Researcher: The target is DNA polymerase III subunit chi from a Xanthomonadales bacterium.

Target sequence: MTAECQVDFYLLRNAALEVRQFACRLAAMAWERGHRVAMLVESEQAAEELDRLLWDFPPGRFIPHEAGPDGAAAPVWIASAASLKEGDVVINLSPQPVAEPSRFRRLLEIVPQVEAQRRASREKFRYYRDRGFRAEMHEISE

Starting minibinder: QIELSDKMVEGMRKARRFVIDLLAGPEKSEEEREERWNEIVRLYKELSPEEQRVFLARMFFMTIGLIKYFRERRREERRRQ

The predicted pose of the binder on its target:
Amino acid sequence: MTAECQVDFYLLRNAALEVRQFACRLAAMAWERGHRVAMLVESEQAAEELDRLLWDFPPGRFIPHEAGPDGAAAPVWIASAASLKEGDVVINLSPQPVAEPSRFRRLLEIVPQVEAQRRASREKFRYYRDRGFRAEMHEISE
Amino acid sequence: QIELSDKMVEGMRKARRFVIDLLAGPEKSEEEREERWNEIVRLYKELSPEEQRVFLARMFFMTIGLIKYFRERRREERRRQ
């Protein structure tokens, strides 16, 4: 079965662009378009920090969100790999690729100007490509 | 942008979950609901007046957003049936 998930890599070309803040911008845009959003994180601490950030960022957006295994009811859900379920958009903030990307219509990856994370992103790109997913690159300067 | 204290975040998280449970969660006993409500109020009362104002503003918009979201999801579910 051919999987239908658009994978988009956002290459941050400005060292001042912070990954989590950019992810919140993407989540806000997707939510405003009526999409259900999962933000995949690697730890409870990362989830806590992101949850706190979304209360006030992006400024003035007041995005309904929740973290944790029961948080899937919220339009923006901060999830772990173990609890992740199907949805419209997944924003990957973990170092691992997203398993079974076809659970989502879009999968968003963010690549900062940090060599270790850039290498990990090349591994993720290969992972998705090898499984037949279309992956596109977008350069972000501002 | 106003920095959120740990007490504010704890209270807002409990309030947010309380609202989500009321709108879309499993049925809870009256005793459980009252206990959770009382905990939220206790945390709120420990906040400074400025923190209380921010807490209420954040929770107001969060609650409205959740209500609108769950009403739209119910409308979508009815269209599919």

Modeller: None of these binders has been made or tested, so all structures and binding effects are predictions.

Researcher: What does Y69L, in the binder's third helix, do?

Modeller: It is predicted to be very harmful. Tyr69 rests against the target's Ala74 and Pro75, and with leucine the model cannot place the binder reliably. This loop may need a broad aromatic ring, though there are no new contacts to judge from. The starting design remains our reference.

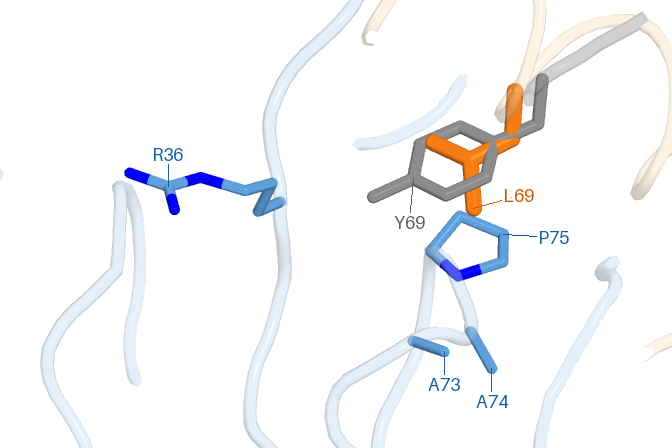
Y69L near the target's Arg36, Ala74 and Pro75, with the old side chain gray, the new one orange and target residues blue. The close-ups each come from a single predicted structure, whose polar contacts are dashed; the discussion ignores those that don't recur across predictions.

Researcher: And G65K, a turn earlier in that helix?

Modeller: This mutant is predicted to bind more tightly. Gly65 only grazes the target's Pro64, whereas lysine lies against Trp31, Phe62 and Pro64 and hydrogen-bonds to the backbone of Arg61. Its long hydrocarbon stem and polar tip seem to suit this vacant patch, outweighing some lost contact between the binder's first helix and the target's Glu66. It becomes the reference.

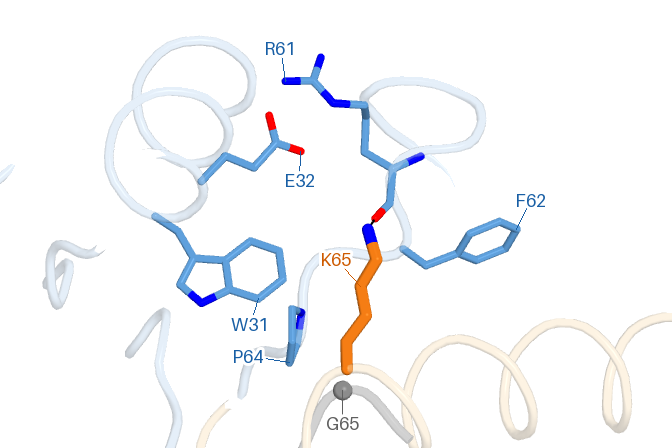
G65K with the target's Trp31, Arg61, Phe62 and Pro64.

Researcher: How does M62I fare?

Modeller: The predicted effect is negative. Met62 sits against the target's Trp55 and Pro64. Isoleucine keeps those partners and adds Phe62, so the contacts alone don't explain the decline. A stiff, branched side chain may fit less comfortably than flexible methionine.

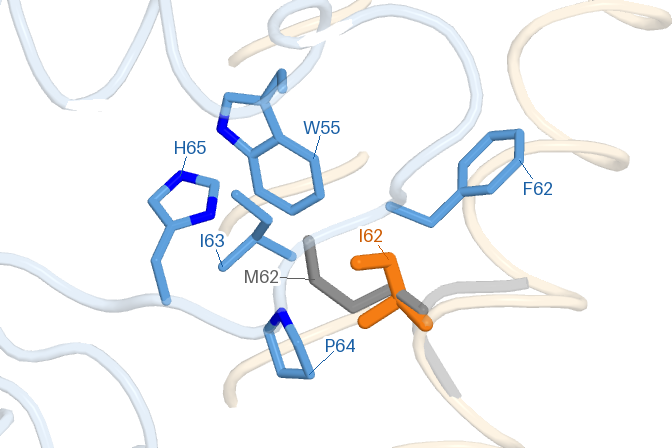
M62I with the target's Trp55, Phe62 and Pro64.

Researcher: What about M62Y together with Y69I?

Modeller: The pair is much less likely to bind, by the model, which finds no dependable arrangement for the complex. In the reference, Met62 meets the target's Trp55 and Pro64, and Tyr69 meets Pro75. Tyrosine could crowd position 62, and losing the ring at 69 echoes Y69L, but neither substitution can be blamed individually.

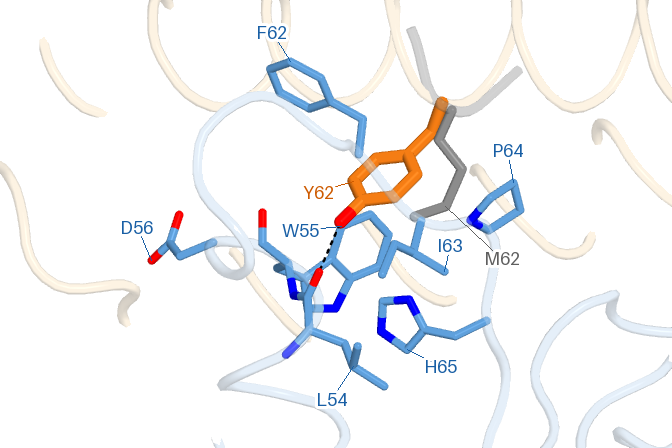
M62Y, one of the paired substitutions, with the target's Trp55, Phe62 and Pro64.

Researcher: Over in the binder's first helix, what happens with R13Q?

Modeller: It is predicted to diminish binding. Arg13 forms salt bridges with Glu48 and Asp51 on a target helix. Glutamine hydrogen-bonds to Asp51, but a neutral amide is probably a poorer partner for this acidic patch.

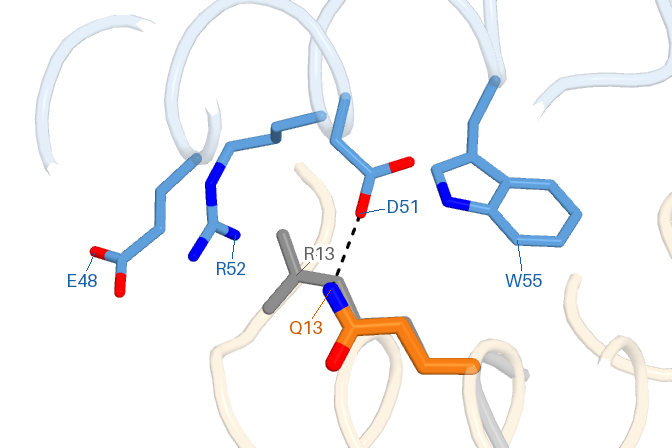
R13Q with the target's Glu48 and Asp51.

Researcher: And R13L at the same position?

Modeller: That mutant is predicted to bind far more weakly. The salt bridges go, and leucine merely brushes the target's Asp51. The binder's Lys58 neighborhood is still arginine here, and that Arg58, along with Lys65, loses contact with the target's Phe62. Leucine offers neither charge nor hydrogen bonding, which may be why it fares worse than glutamine.

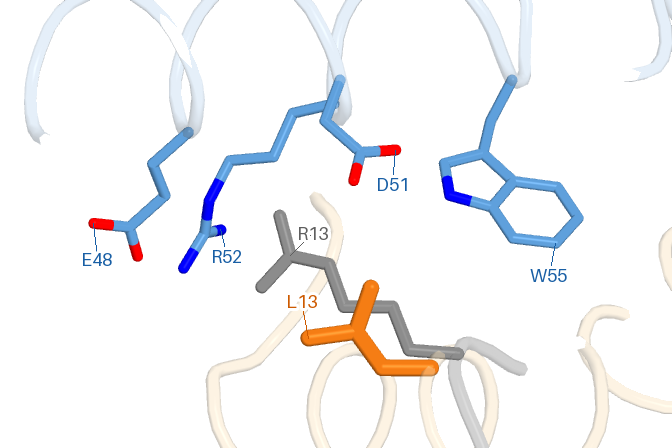
R13L with the target's Glu48 and Asp51.

Researcher: What does R17N do, a turn further along?

Modeller: The predicted effect is strongly negative. Arg17 lies along Glu66, on a target strand, and forms a salt bridge with it. Asparagine, short and uncharged, hardly reaches it. The binder's Arg13 also loses its bridge to the target's Glu48, so the disturbance appears to spread along the helix.

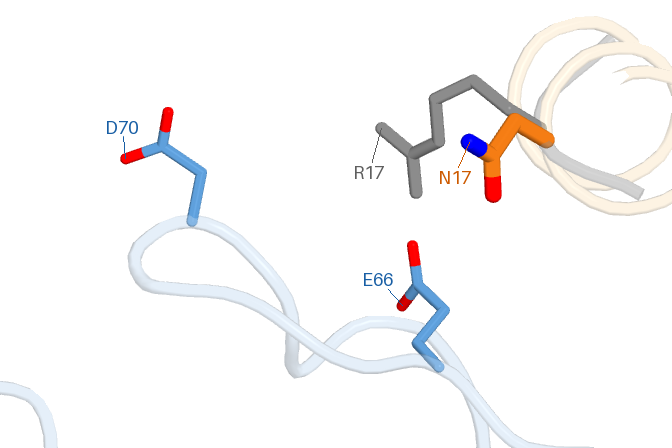
R17N with the target's Glu66 and Asp70.

Researcher: How about L4H, in the loop before the first helix?

Modeller: By the model, it is less likely to bind. Leu4 nestles against the target's Trp55 and Asp56 while its backbone hydrogen-bonds to Arg52. Histidine trades all that for a hydrogen bond to Asp56, which suggests that nonpolar cover for the tryptophan is worth more here.

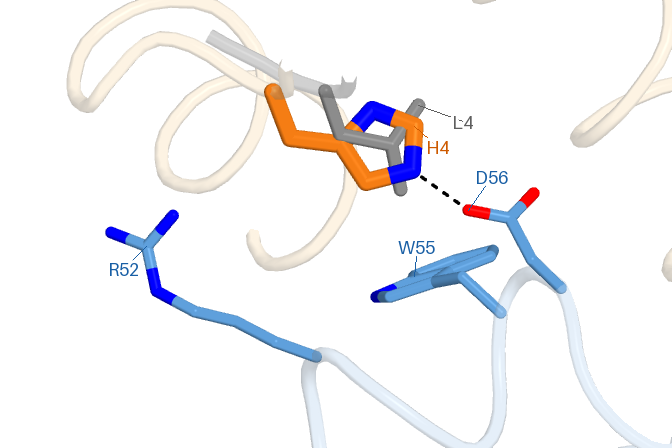
L4H with the target's Arg52, Trp55 and Asp56.

Researcher: What comes of M12K, in the first helix?

Modeller: It is predicted to diminish binding sharply. Lysine still touches the target's Trp55, as Met12 does, but the binder's Leu4 loses its hold on Arg52, Trp55 and Asp56. A charge in this nonpolar cluster plausibly unsettles the neighboring loop.

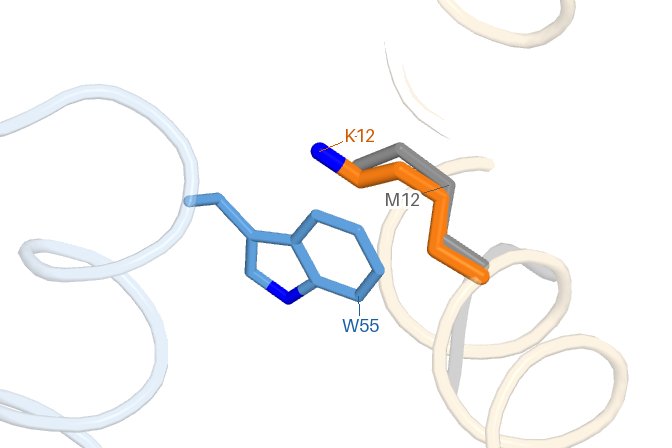
M12K with the target's Trp55.

Researcher: Back in the third helix, what about Y69W?

Modeller: This substitution is predicted to be helpful. In the reference, Tyr69 contacts just the target's Pro75. Tryptophan keeps that contact and extends to Trp31, Gly34 and Arg36, so its larger ring apparently spans more of the surface. This mutant is now the reference, with Lys65 retained.

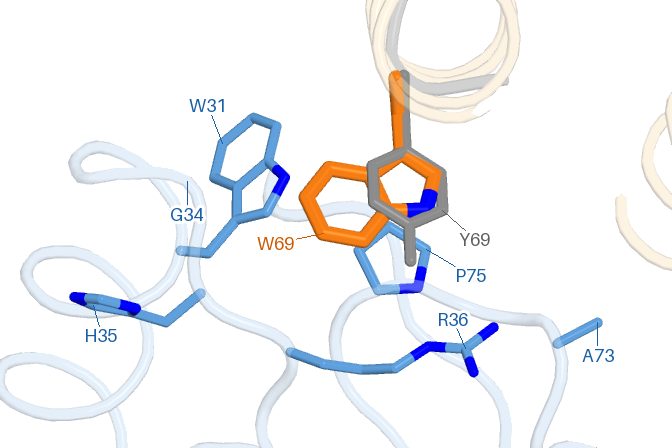
Y69W with the target's Trp31, Gly34, Arg36 and Pro75.

Researcher: What does the model make of R17T?

Modeller: Binding is predicted to be much weaker. Here Arg17 pairs with the target's Glu66 and also hydrogen-bonds to the backbone of Asp70. Threonine scarcely meets Glu66, and the binder's Arg16 loses a hydrogen bond to the target's His65. As with asparagine, a small polar group seems unable to replace arginine's reach and charge.

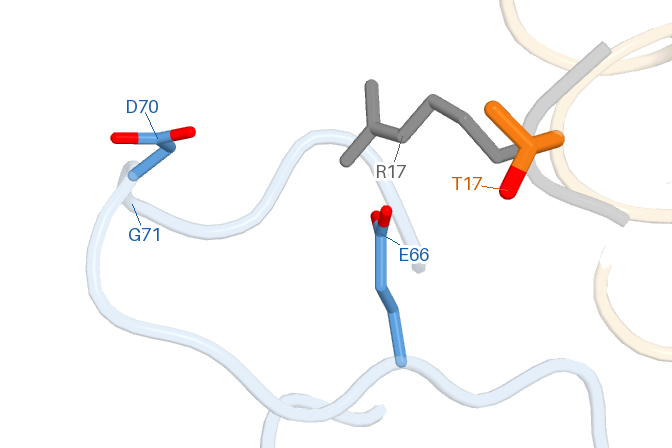
R17T with the target's Glu66 and Asp70.

Researcher: How does M62I do on this reference?

Modeller: It is again predicted to be harmful. This time isoleucine gives up the target's Trp55 and Pro64 and touches only Phe62, while the binder's Arg58 also comes off Trp55. The contacts differ from before, but both results are consistent with a preference for methionine's unbranched shape.

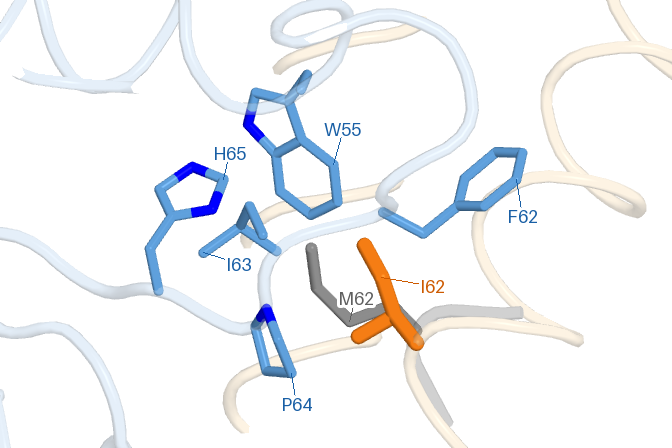
M62I with the target's Trp55, Phe62 and Pro64.

Researcher: And L66G, in the same helix?

Modeller: The mutant is predicted to bind more weakly. Leu66 covers the target's Pro64 and Pro75, whereas glycine makes only glancing contact with Pro64. The binder's Phe70 also leaves the target's Ala73. Removing the side chain probably opens a gap, and glycine tends to loosen helices.

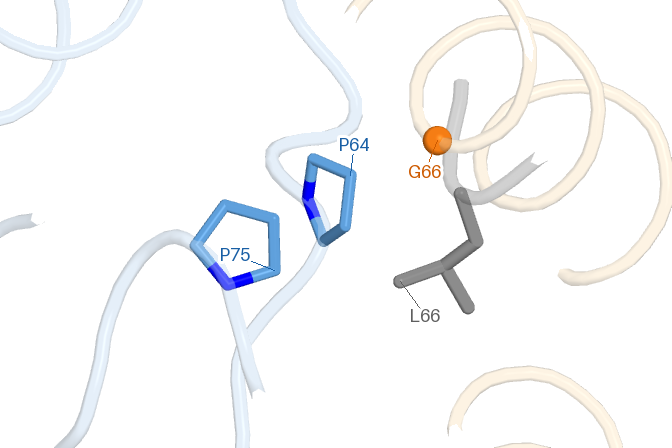
L66G with the target's Pro64 and Pro75.

Researcher: What happens with R16Q in the first helix plus K65G in the third?

Modeller: Together they are predicted to be very harmful. Glutamine stays against the target's Trp55 and keeps a hydrogen bond to the His65 backbone, but lacks Arg16's salt bridge to Asp51 and contact with Glu66. Glycine gives up Lys65's grip on the target's Trp31, Phe62, Pro64 and Arg61. Both losses probably matter, though this mutant cannot separate them.

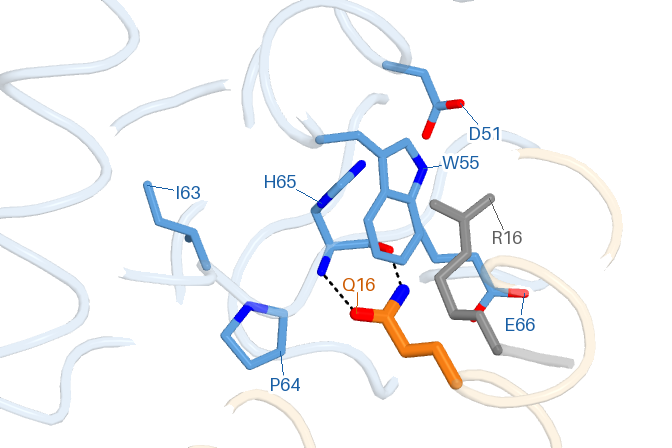
R16Q, one of the paired substitutions, with the target's Asp51, Trp55, His65 and Glu66.

Researcher: What about V9Y in the first helix plus R58K in the third?

Modeller: The combination is predicted to boost binding. Val9 touches only the target's Arg52, while tyrosine also lies against Glu48 and Asp51 and hydrogen-bonds to Asp51, which the binder's Arg13 stops bridging. Lys58 preserves arginine's contacts with the target's Trp55 and Phe62 and its salt bridge to Asp56. The visible gain is at tyrosine, but neither substitution appears alone, so they share the credit. Both join the reference.

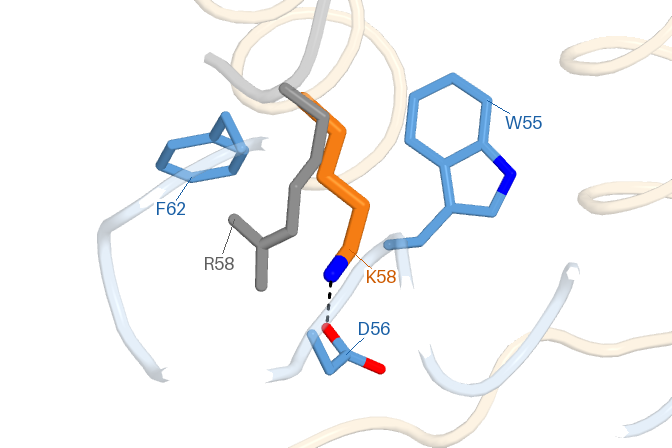
R58K, one of the paired substitutions, with the target's Trp55, Asp56 and Phe62.

Researcher: And Y44V in the second helix with F61M in the third?

Modeller: They are predicted to be harmless, with about the same binding. Position 44 has no lasting target contact with either residue, and methionine meets the target's Phe62 just as the binder's Phe61 does. That contact seems not to require a ring. The reference stays unchanged.

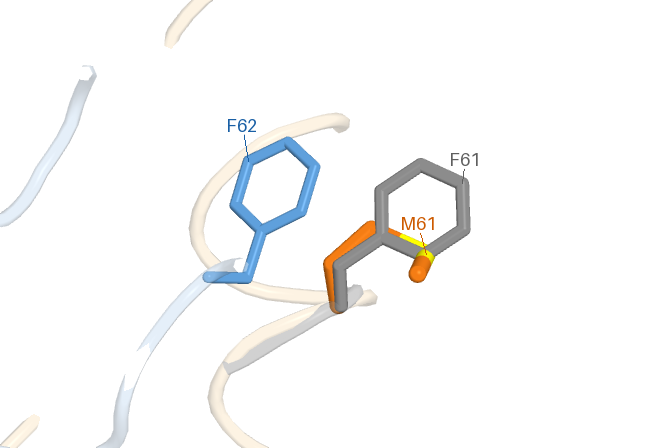
F61M, one of the paired substitutions, with the target's Phe62.

Researcher: What does R16Q do by itself?

Modeller: It makes the design less likely to bind, by the model. Glutamine again keeps the target's Trp55 and the His65 backbone and picks up Pro64, but loses the Asp51 salt bridge, the Glu66 contact and the other hydrogen bond to His65. The binder's Arg13 now bridges to Glu48 and Asp51, apparently without making up the difference. Arginine's length and charge seem suited to linking the target's helix and strand.

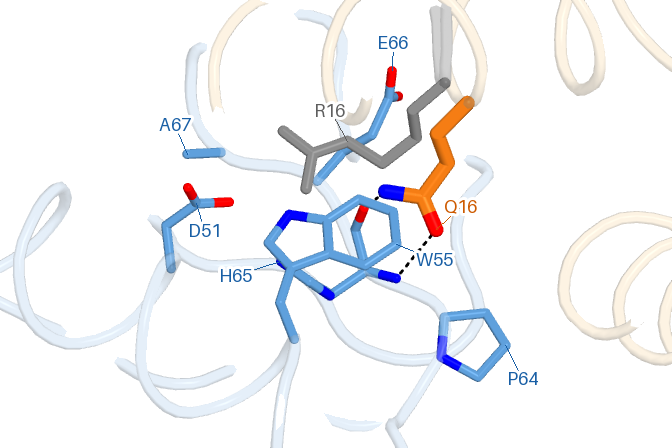
R16Q with the target's Asp51, Trp55, Pro64, His65 and Glu66.

Researcher: What about W69Y?

Modeller: The predicted effect is roughly neutral. Tyrosine keeps the target's Pro75 but loses Trp31 and Arg36, while the binder's Lys65 shifts from Trp31 to Phe62. The contacts don't explain why tryptophan's earlier advantage fades, and it may depend on the rest of the design. The reference keeps Trp69.

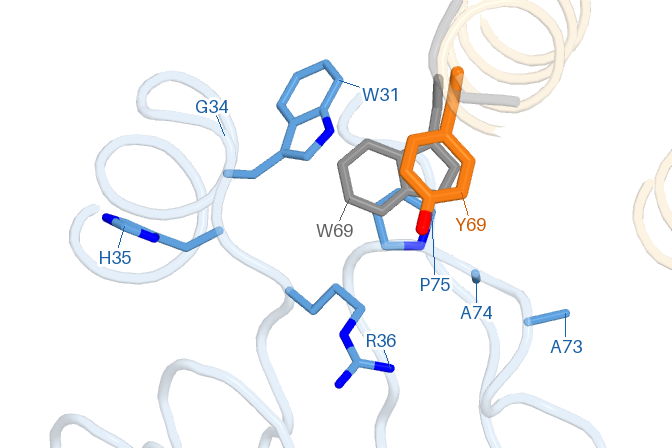
W69Y with the target's Trp31, Arg36 and Pro75.

Researcher: Which design comes out best overall?

Modeller: The one carrying V9Y, R58K, G65K and Y69W. It is predicted to bind much more tightly than the starting design, and the model is confident in its interface.

Final sequence: QIELSDKMYEGMRKARRFVIDLLAGPEKSEEEREERWNEIVRLYKELSPEEQRVFLAKMFFMTIKLIKWFRERRREERRRQ

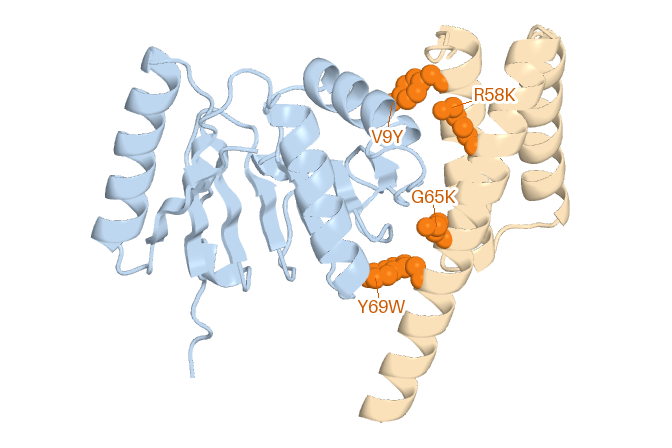
The final complex, with the target pale blue, the binder pale orange and side chains that differ from the start shown as orange spheres.

Researcher: So what does this target want from a binder?

Modeller: The predictions favor nonpolar cover for the target's Trp55 and Pro64, supplied by the binder's Leu4, Met12, Met59, Met62 and Leu66. They disfavor histidine at 4, a charge at 12, isoleucine at 62 and glycine at 66.

Around that core, they favor long, positive side chains: binder Arg16 toward the target's Asp51 and His65, Arg17 toward Glu66, and lysine or arginine at 58 toward Asp56. Arginine at 13 also beats neutral replacements before Tyr9 arrives, though it has no steady contact in the final design. Tyr9, seen only with Lys58, offers the target's Asp51 a hydrogen bond.

Toward the target's Trp31, the predictions favor lysine over glycine at binder position 65, and an aromatic ring at 69 against Pro75, with tryptophan or tyrosine serving in the final design. Positions 44 and 61 look more tolerant. The changes most strongly disfavored are a small neutral residue at 17, leucine at 13, lysine at 12 and loss of the ring at 69.